Interviewer: The target is a DUF2789 domain-containing protein from Pseudomonadota.

Target sequence: MELPLHSMGNLFAQLGLPSDEAAIDGFIAAHAPLSDGMPLASAPFWSPAQARFLREEILEDADWAEVIDQLNVRLHS

Starting minibinder sequence: DEEEFDEEEEELLELFYSSGSREQVIRIIYRRIRRYKRILKELRRILERYENGSMSREEYKATLLERLAAQRSIRRLKRIIAIILAAD

Modelled complex:
């Protein structure tokens, strides 16, 4: 198993959220599924700073893009 | 598996050790990374269709999974660059 620099735990910590596996699972359970047609960064539960971070990292295909796509899949279940 | 080299990684390492040319193999790797980055841009453009209702949730998720595969490939290729640069 590879240890990525940009793990899901690290993403949640970057967003200022509890970042252990149980907290991540609980977050996803509480908010999935997002409304049909709703992009990840448009969800109403993000702060303005969180939404901006997600939007910019997605648009730039930056280092966080992979784990953000993973979160996006999980929230659109 | 993330712990083992996949077929592409093994191919590139074998090419490095057989050719002795760090620069040749790195050039090949960057060309492959550039191709994957073009794929990612195309898929991102396709994902924009979700906001305007032109794409189903199932199609959206499938496209995200395609992006994840390309992103994994880029990450694995960058790992090979690091190995080659560190080799004696």
């Amino acid at each position: 198993m590879e240890l990525p620099l940009h793990s899901m735990g690290n993403l949640f910590a970057q967003l200022g959220l509890p970042s252990d596996e149980a907290a991540i699972d609980g977050f996803i359970a509480a908010h999935a599924p997002l409304s049909d047609g709703m992009p990840l960064a448009s969800a109403p539960f993000w702060s303005p700073a969180q939404a901006r971070f997600l939007r910019e990292e997605i648009l730039e295909d930056a280092d966080w893009a992979e784990v953000i796509d993973q979160l996006n899949v999980r929230l659109h279940s | 598996d993330e712990e083992e080299f996949d077929e592409e990684e093994e191919e590139l390492l074998e090419l490095f050790y057989s050719s002795g040319s760090r620069e040749q193999v790195i050039r090949i790797i960057y060309r492959r990374i550039r191709r994957y980055k073009r794929i990612l841009k195309e898929l991102r453009r396709i994902l924009e269709r979700y906001e305007n209702g032109s794409m189903s949730r199932e199609e959206y998720k499938a496209t995200l999974l395609e992006r994840l595969a390309a992103q994994r490939s880029i990450r694995r290729l960058k790992r090979i660059i690091a190995i080659i640069l560190a080799a004696d």

Designer: All structures and binding effects here are predictions from modelled interfaces, not measurements.

Interviewer: What does Arg79Glu do in the binder's third helix?

Designer: It is computed to be neutral. Neither arginine nor glutamate keeps a lasting contact with the target, which probably explains why reversing the charge matters so little. The starting design remains the template.

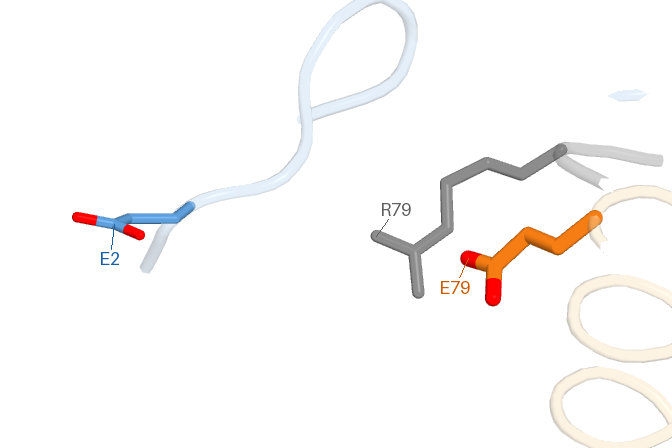
Arg79Glu near target Glu2, with the old side chain in gray, the new one in orange and target residues in blue. In every panel, a dashed line is a polar contact in that particular model; only those that persist from model to model count as bonds in the text.

Interviewer: And Lys41Glu, in the second helix?

Designer: That mutation is computed to be unfavorable, so it is dropped. Lys41 grazes target Asp61, while glutamate makes no lasting contact. Binder Arg44 also loses its salt bridge to Asp61, and binder Tyr60 lets go of target Asn72. New contacts elsewhere, including a salt bridge from binder Arg72 to target Glu66, apparently fail to compensate. Position 41 may act through its neighbors.

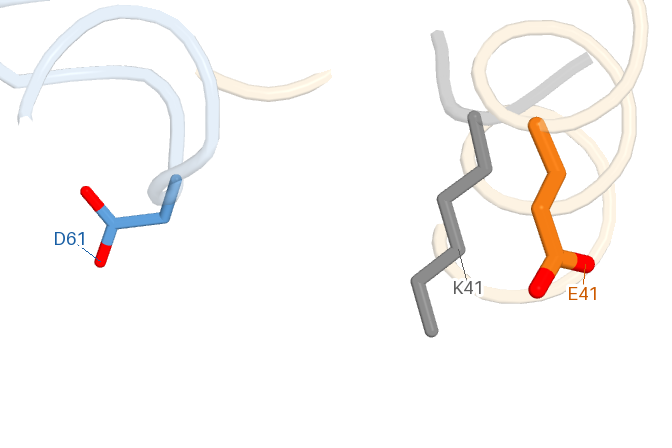
Lys41Glu with target Asp61.

Interviewer: What about Arg57Thr, in the third helix?

Designer: This is computed to be unfavorable, and arginine stays. Arg57 hydrogen-bonds to the backbone of Leu34 in a target loop. Threonine loses that bond and only brushes target Asp36, Gly37 and His76. It is probably too short to take over, even though binder Tyr50 gains contact with target Pro39.

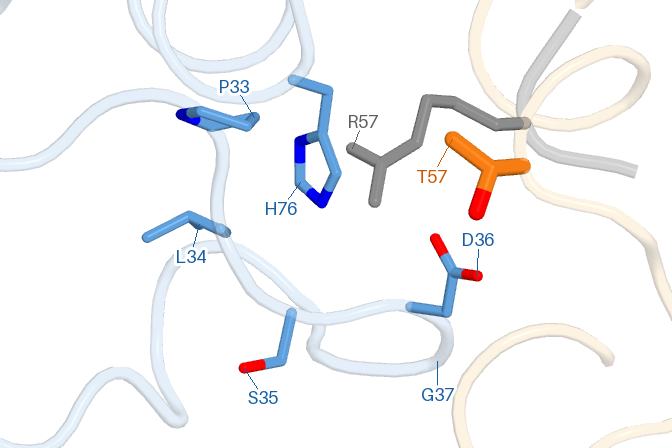
Arg57Thr beside target Pro33 through Gly37 and His76.

Interviewer: How does Leu40Phe + Arg57Tyr + Gln71Leu fare?

Designer: It is computed to be strongly unfavorable, with no reliable bound arrangement, and is discarded. In the template, binder Leu40 skims target Asp61, Arg57 bonds to the target's Leu34 backbone, and Gln71 touches target Glu66 and hydrogen-bonds to Asp69. Losing Arg57 is a plausible cause, given the threonine result, but the mutations cannot be judged separately.

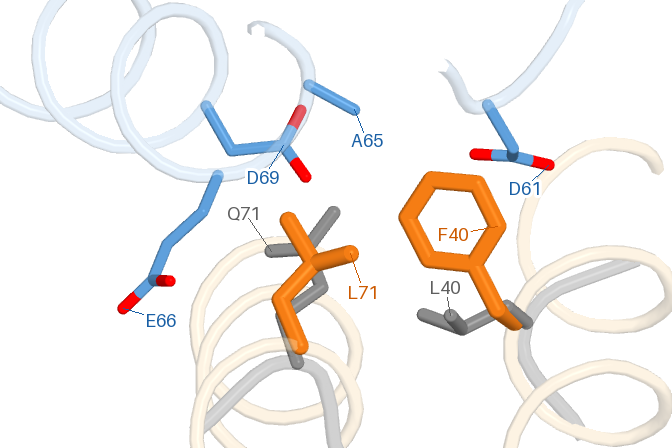
Gln71Leu and Leu40Phe, overlaid on the template's pose, with target Asp61, Ala65, Glu66 and Asp69.

Interviewer: What happens with Leu64Val + Arg67Ile + Leu68Phe, all in the third helix?

Designer: The combination is computed to be highly unfavorable and is set aside, with no credible complex emerging. The original residues face a target helix: Leu64 rests against Asn72 and Val73, Leu68 against Glu66, Asp69 and Gln70. Arg67 forms salt bridges with target Asp61 and Asp69. Removing that charge while reshaping both leucines may disrupt the fit, though no single mutation can be blamed.

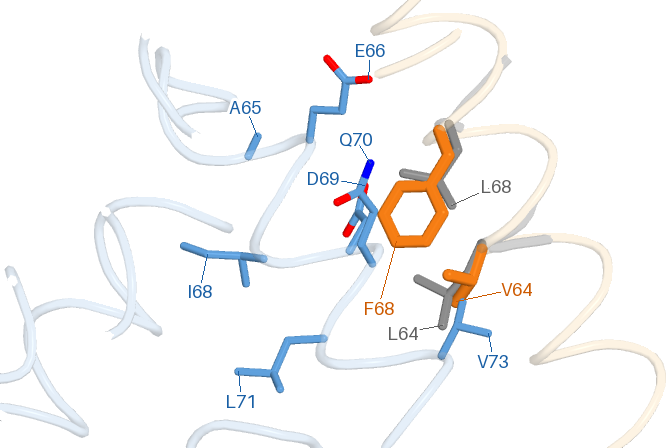
Leu68Phe and Leu64Val, overlaid on the template's pose, with target residues including Glu66, Asp69, Gln70 and Val73.

Interviewer: And Tyr50Arg, in the second helix?

Designer: Alone, it is computed to be strongly unfavorable, leaving the binder without a dependable placement. Tyr50 lies against target Gly37, Met38 and His76 and hydrogen-bonds to the Gly37 backbone. Arginine can donate hydrogen bonds too, but presumably cannot replace a rigid aromatic ring spanning loop and helix. The template keeps tyrosine.

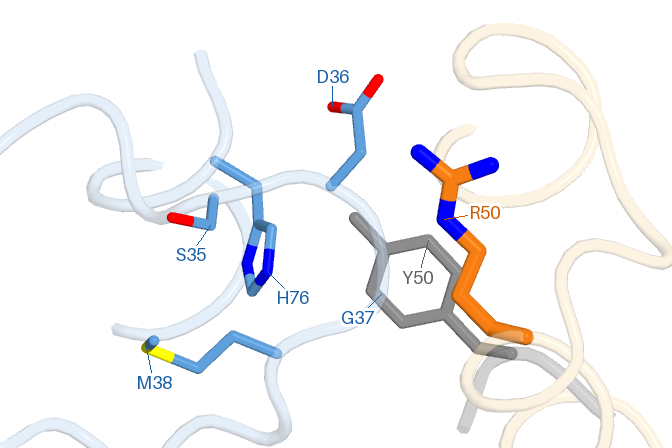
Tyr50Arg with target Ser35 through Met38 and His76.

Interviewer: What comes of Leu40Arg + Lys41Asp + Tyr60Leu?

Designer: This variant is computed to be very unfavorable and is abandoned, since its binding position is unresolved. Binder Leu40 and Lys41 only graze target Asp61, but Tyr60, in the third helix, hydrogen-bonds to target Asn72 and leans against it and His76. Leucine lacks both ring and hydroxyl. That could matter, as could another acid at position 41.

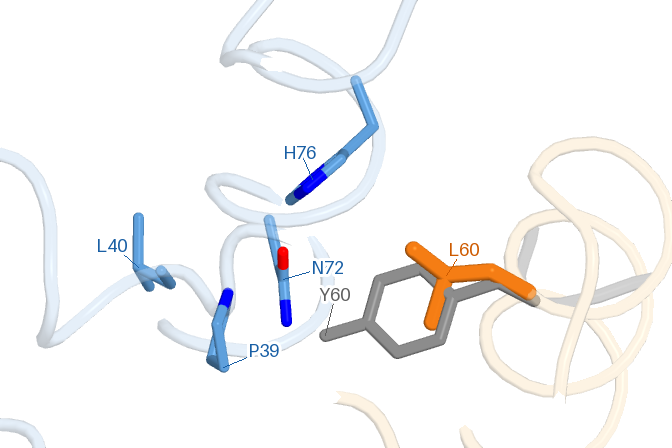
Tyr60Leu, overlaid on the template's pose, with target Pro39, Leu40, Asn72 and His76.

Interviewer: What about Arg79Met?

Designer: Its effect is computed to be negligible, so the template stands. Methionine, like arginine and glutamate, is flexible and forms no persistent contact with the target here.

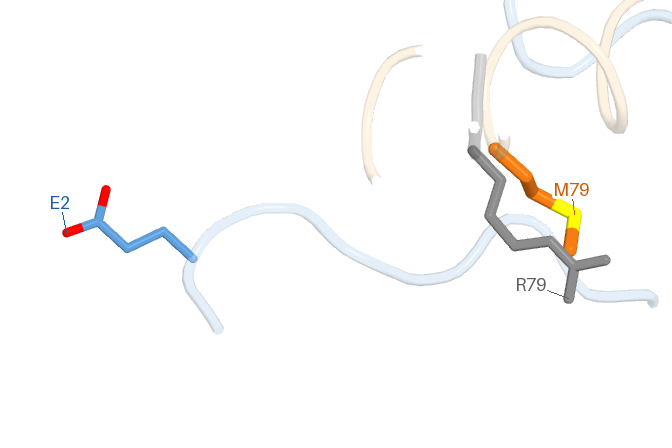
Arg79Met near target Glu2.

Interviewer: And Lys61Ile, in the third helix?

Designer: That is computed to be favorable, and the variant becomes the template. Both residues sit against target His76, so the contacts alone don't explain the gain. Isoleucine may offer the histidine ring a firmer nonpolar surface without bringing a charge into the interface.

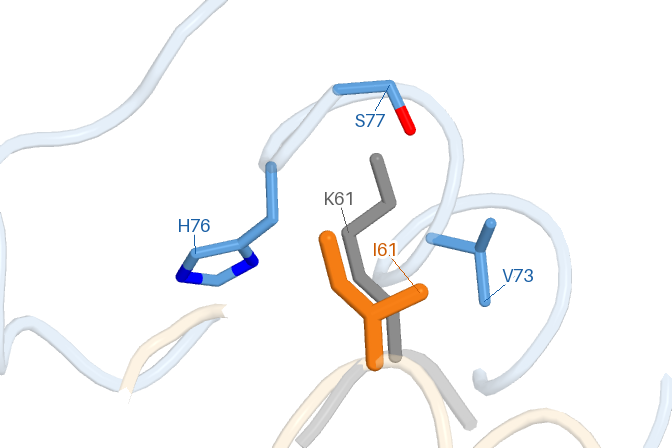
Lys61Ile with target Val73, His76 and Ser77.

Interviewer: What does Glu51Asp do in the second helix?

Designer: It is computed to make little difference and is not adopted. The shorter acid still touches Pro39 in the target loop, so the extra length of glutamate seems unnecessary.

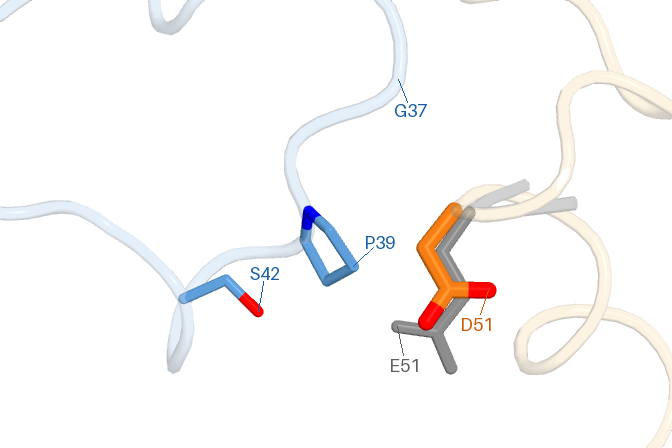
Glu51Asp with target Gly37, Pro39 and Ser42.

Interviewer: How about Lys41Arg?

Designer: The swap is computed to be unfavorable, and lysine stays. Arginine loses the light touch on target Asp61, and binder Arg44 again loses its salt bridge to that residue. Glutamate caused the same losses, which suggests that disturbing this local arrangement matters more than the charge at position 41.

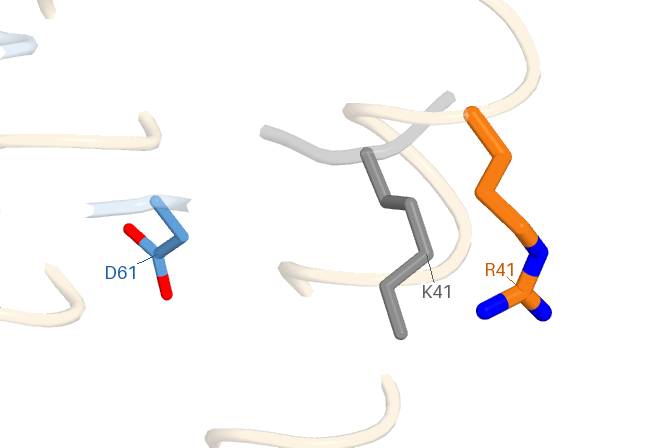
Lys41Arg with target Asp61.

Interviewer: What happens with Arg44Leu + Gln71Leu + Arg72Ser?

Designer: Together they are computed to be favorable, giving a new template. Leu44 keeps arginine's contact with target Ile58 and Leu59, but gives up the bond to the Leu59 backbone and the salt bridge to Asp61. Binder Leu71 trades glutamine's hydrogen bond to target Asp69 for packing across Asp61, Ala65 and Glu66. Ser72, like Arg72, just brushes target Glu66.

Target Asp61 also loses binder Arg67, but pairs with binder Lys37 and Lys78 instead. Nonpolar packing with rearranged salt bridges could explain the gain, though no mutation earns individual credit. Gln71Leu also appeared in a discarded variant, so a combination's result need not apply to each member.

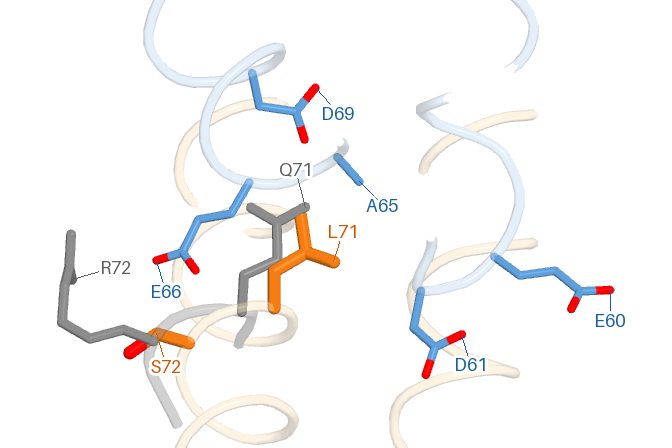
Gln71Leu and Arg72Ser with target Glu60, Asp61, Ala65, Glu66 and Asp69.

Interviewer: And Leu68Ile in the binder?

Designer: This too is computed to be favorable, and it joins the template. Isoleucine keeps contact with target Asp69 and Gln70 but leaves Glu66, while binder Tyr50 gains contact with target Asp36. The side chains are isomers, so shape is the likely cause: branching nearer the backbone may seat the helices better.

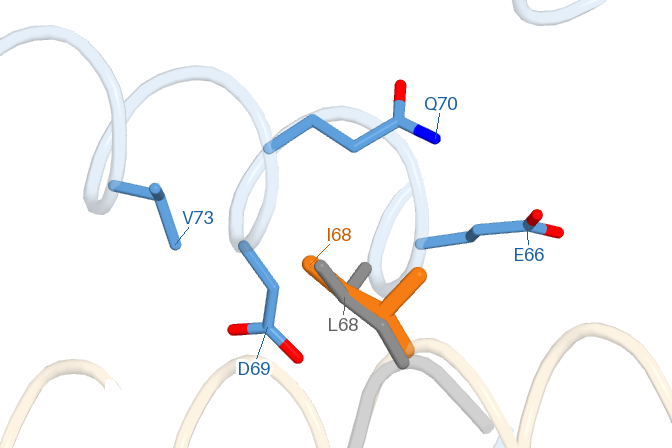
Leu68Ile with target Glu66, Asp69, Gln70 and Val73.

Interviewer: What about Arg79Tyr?

Designer: It is computed to be strongly unfavorable, so arginine remains. Neither residue holds on to the target. However, binder Lys37 loses target Asp61 and binder Leu44 loses target Ile58, while binder Leu71 picks up target Ala62. The ring may shift the interface indirectly, but the contacts don't show how, and glutamate and methionine were tested on an earlier template.

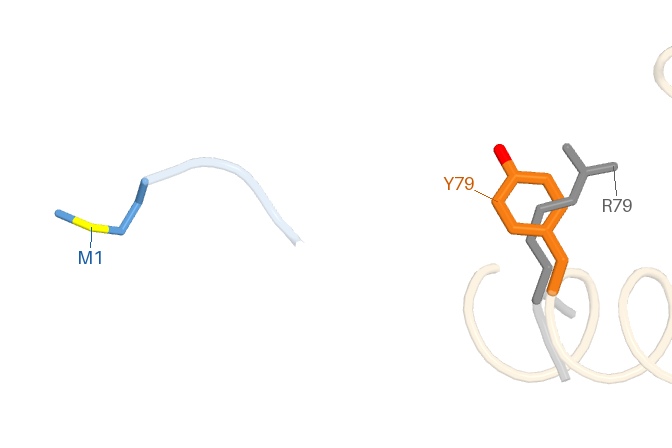
Arg79Tyr near target Met1.

Interviewer: What does Ser54Gly do?

Designer: The outcome is computed to be essentially unchanged, and serine is retained. This position is in the loop between the binder's second and third helices, where neither residue engages the target.

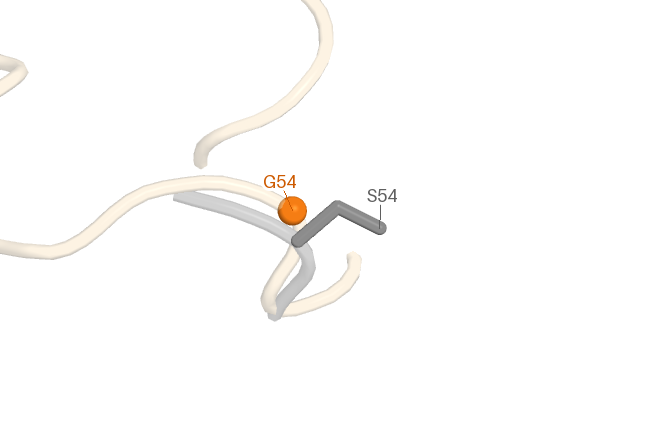
Ser54Gly, with no target residue close enough to be drawn.

Interviewer: How does Arg57Ala + Ile68His + Ser72Tyr fare?

Designer: That set is computed to be severely unfavorable and is rejected, with no trustworthy docking. By now Arg57 bonds to the backbones of target Leu34 and His76 and forms a salt bridge with Asp36, none of which alanine's side chain can do. Histidine puts a polar ring where Ile68 meets target Asp69 and Gln70, and tyrosine adds bulk near target Glu66. Any of these could contribute.

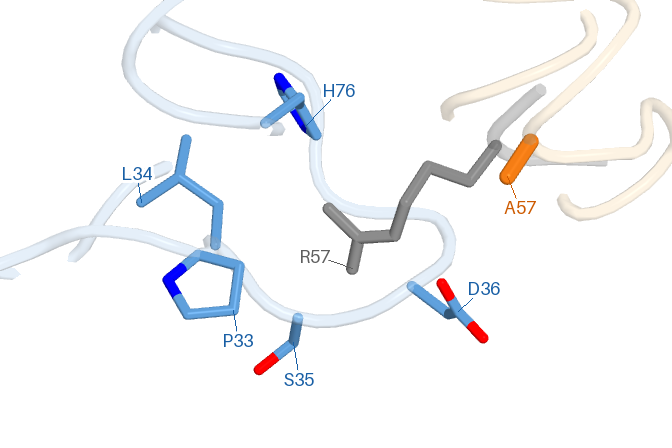
Arg57Ala, overlaid on the template's pose, with target Pro33 through Asp36 and His76.

Interviewer: And Lys41Arg on the current template?

Designer: Here it is computed to be neutral, and it is not carried forward. Lys41 now has no lasting target contact, while arginine forms a salt bridge with target Glu60, without a clear benefit. The earlier penalty may be absent because position 44 no longer has a salt bridge to lose.

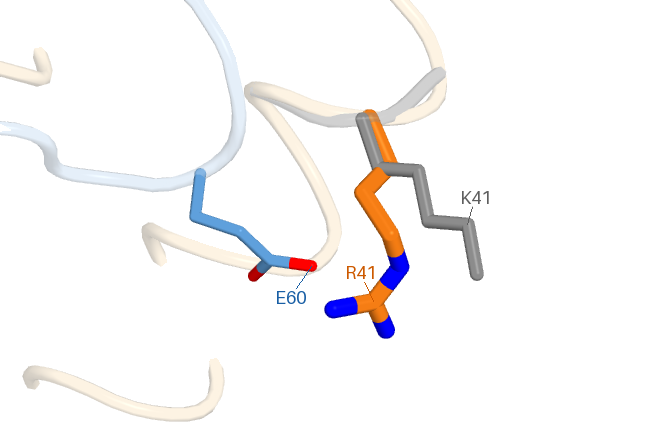
Lys41Arg with target Glu60.

Interviewer: Which design is best overall?

Designer: The template carrying Arg44Leu + Lys61Ile + Leu68Ile + Gln71Leu + Arg72Ser. It is computed to be far more favorable than the start, with a confidently modelled interface.

Final sequence: DEEEFDEEEEELLELFYSSGSREQVIRIIYRRIRRYKRILKELLRILERYENGSMSREEYIATLLERIAALSSIRRLKRIIAIILAAD

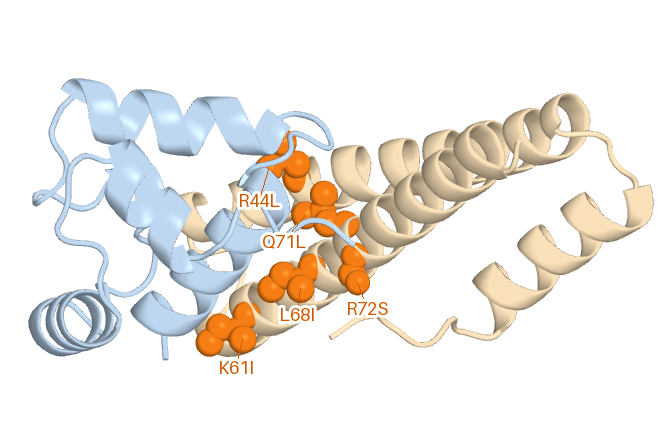
The final complex, with the target in pale blue, the binder in pale orange and side chains that differ from the start as orange spheres.

Interviewer: What does this target want from a binder?

Designer: At the target's Leu34 to Pro39 loop and nearby His76, the predictions favor an aromatic hydrogen-bond donor at binder position 50 and a long, positive donor at 57. Tyr50 and Arg57 have the clearest support, since replacing either alone is computed to be unfavorable. Either acid serves at 51.

Along the target helix from Ala65 to His76, they favor a largely nonpolar binder face: Ile61, Leu64, Leu65, Ile68 and Leu71, with Tyr60 bonding to target Asn72. Only the isoleucines were shown individually to improve predicted binding. Binder Leu44 covers target Ile58, and binder Ile74 touches target Asp61.

Around that face, the preferred model matches target acids with positive binder residues: Asp61 with Lys37 and Lys78, Glu66 with Arg75, and Asp69 with Arg67. An added salt bridge does not guarantee a gain, though.

The predictions argue against losing Tyr50 or Arg57, reshaping positions 64, 67 and 68 together, and placing glutamate at 41 or tyrosine at 79. Even positions with little direct contact can change the modelled fit.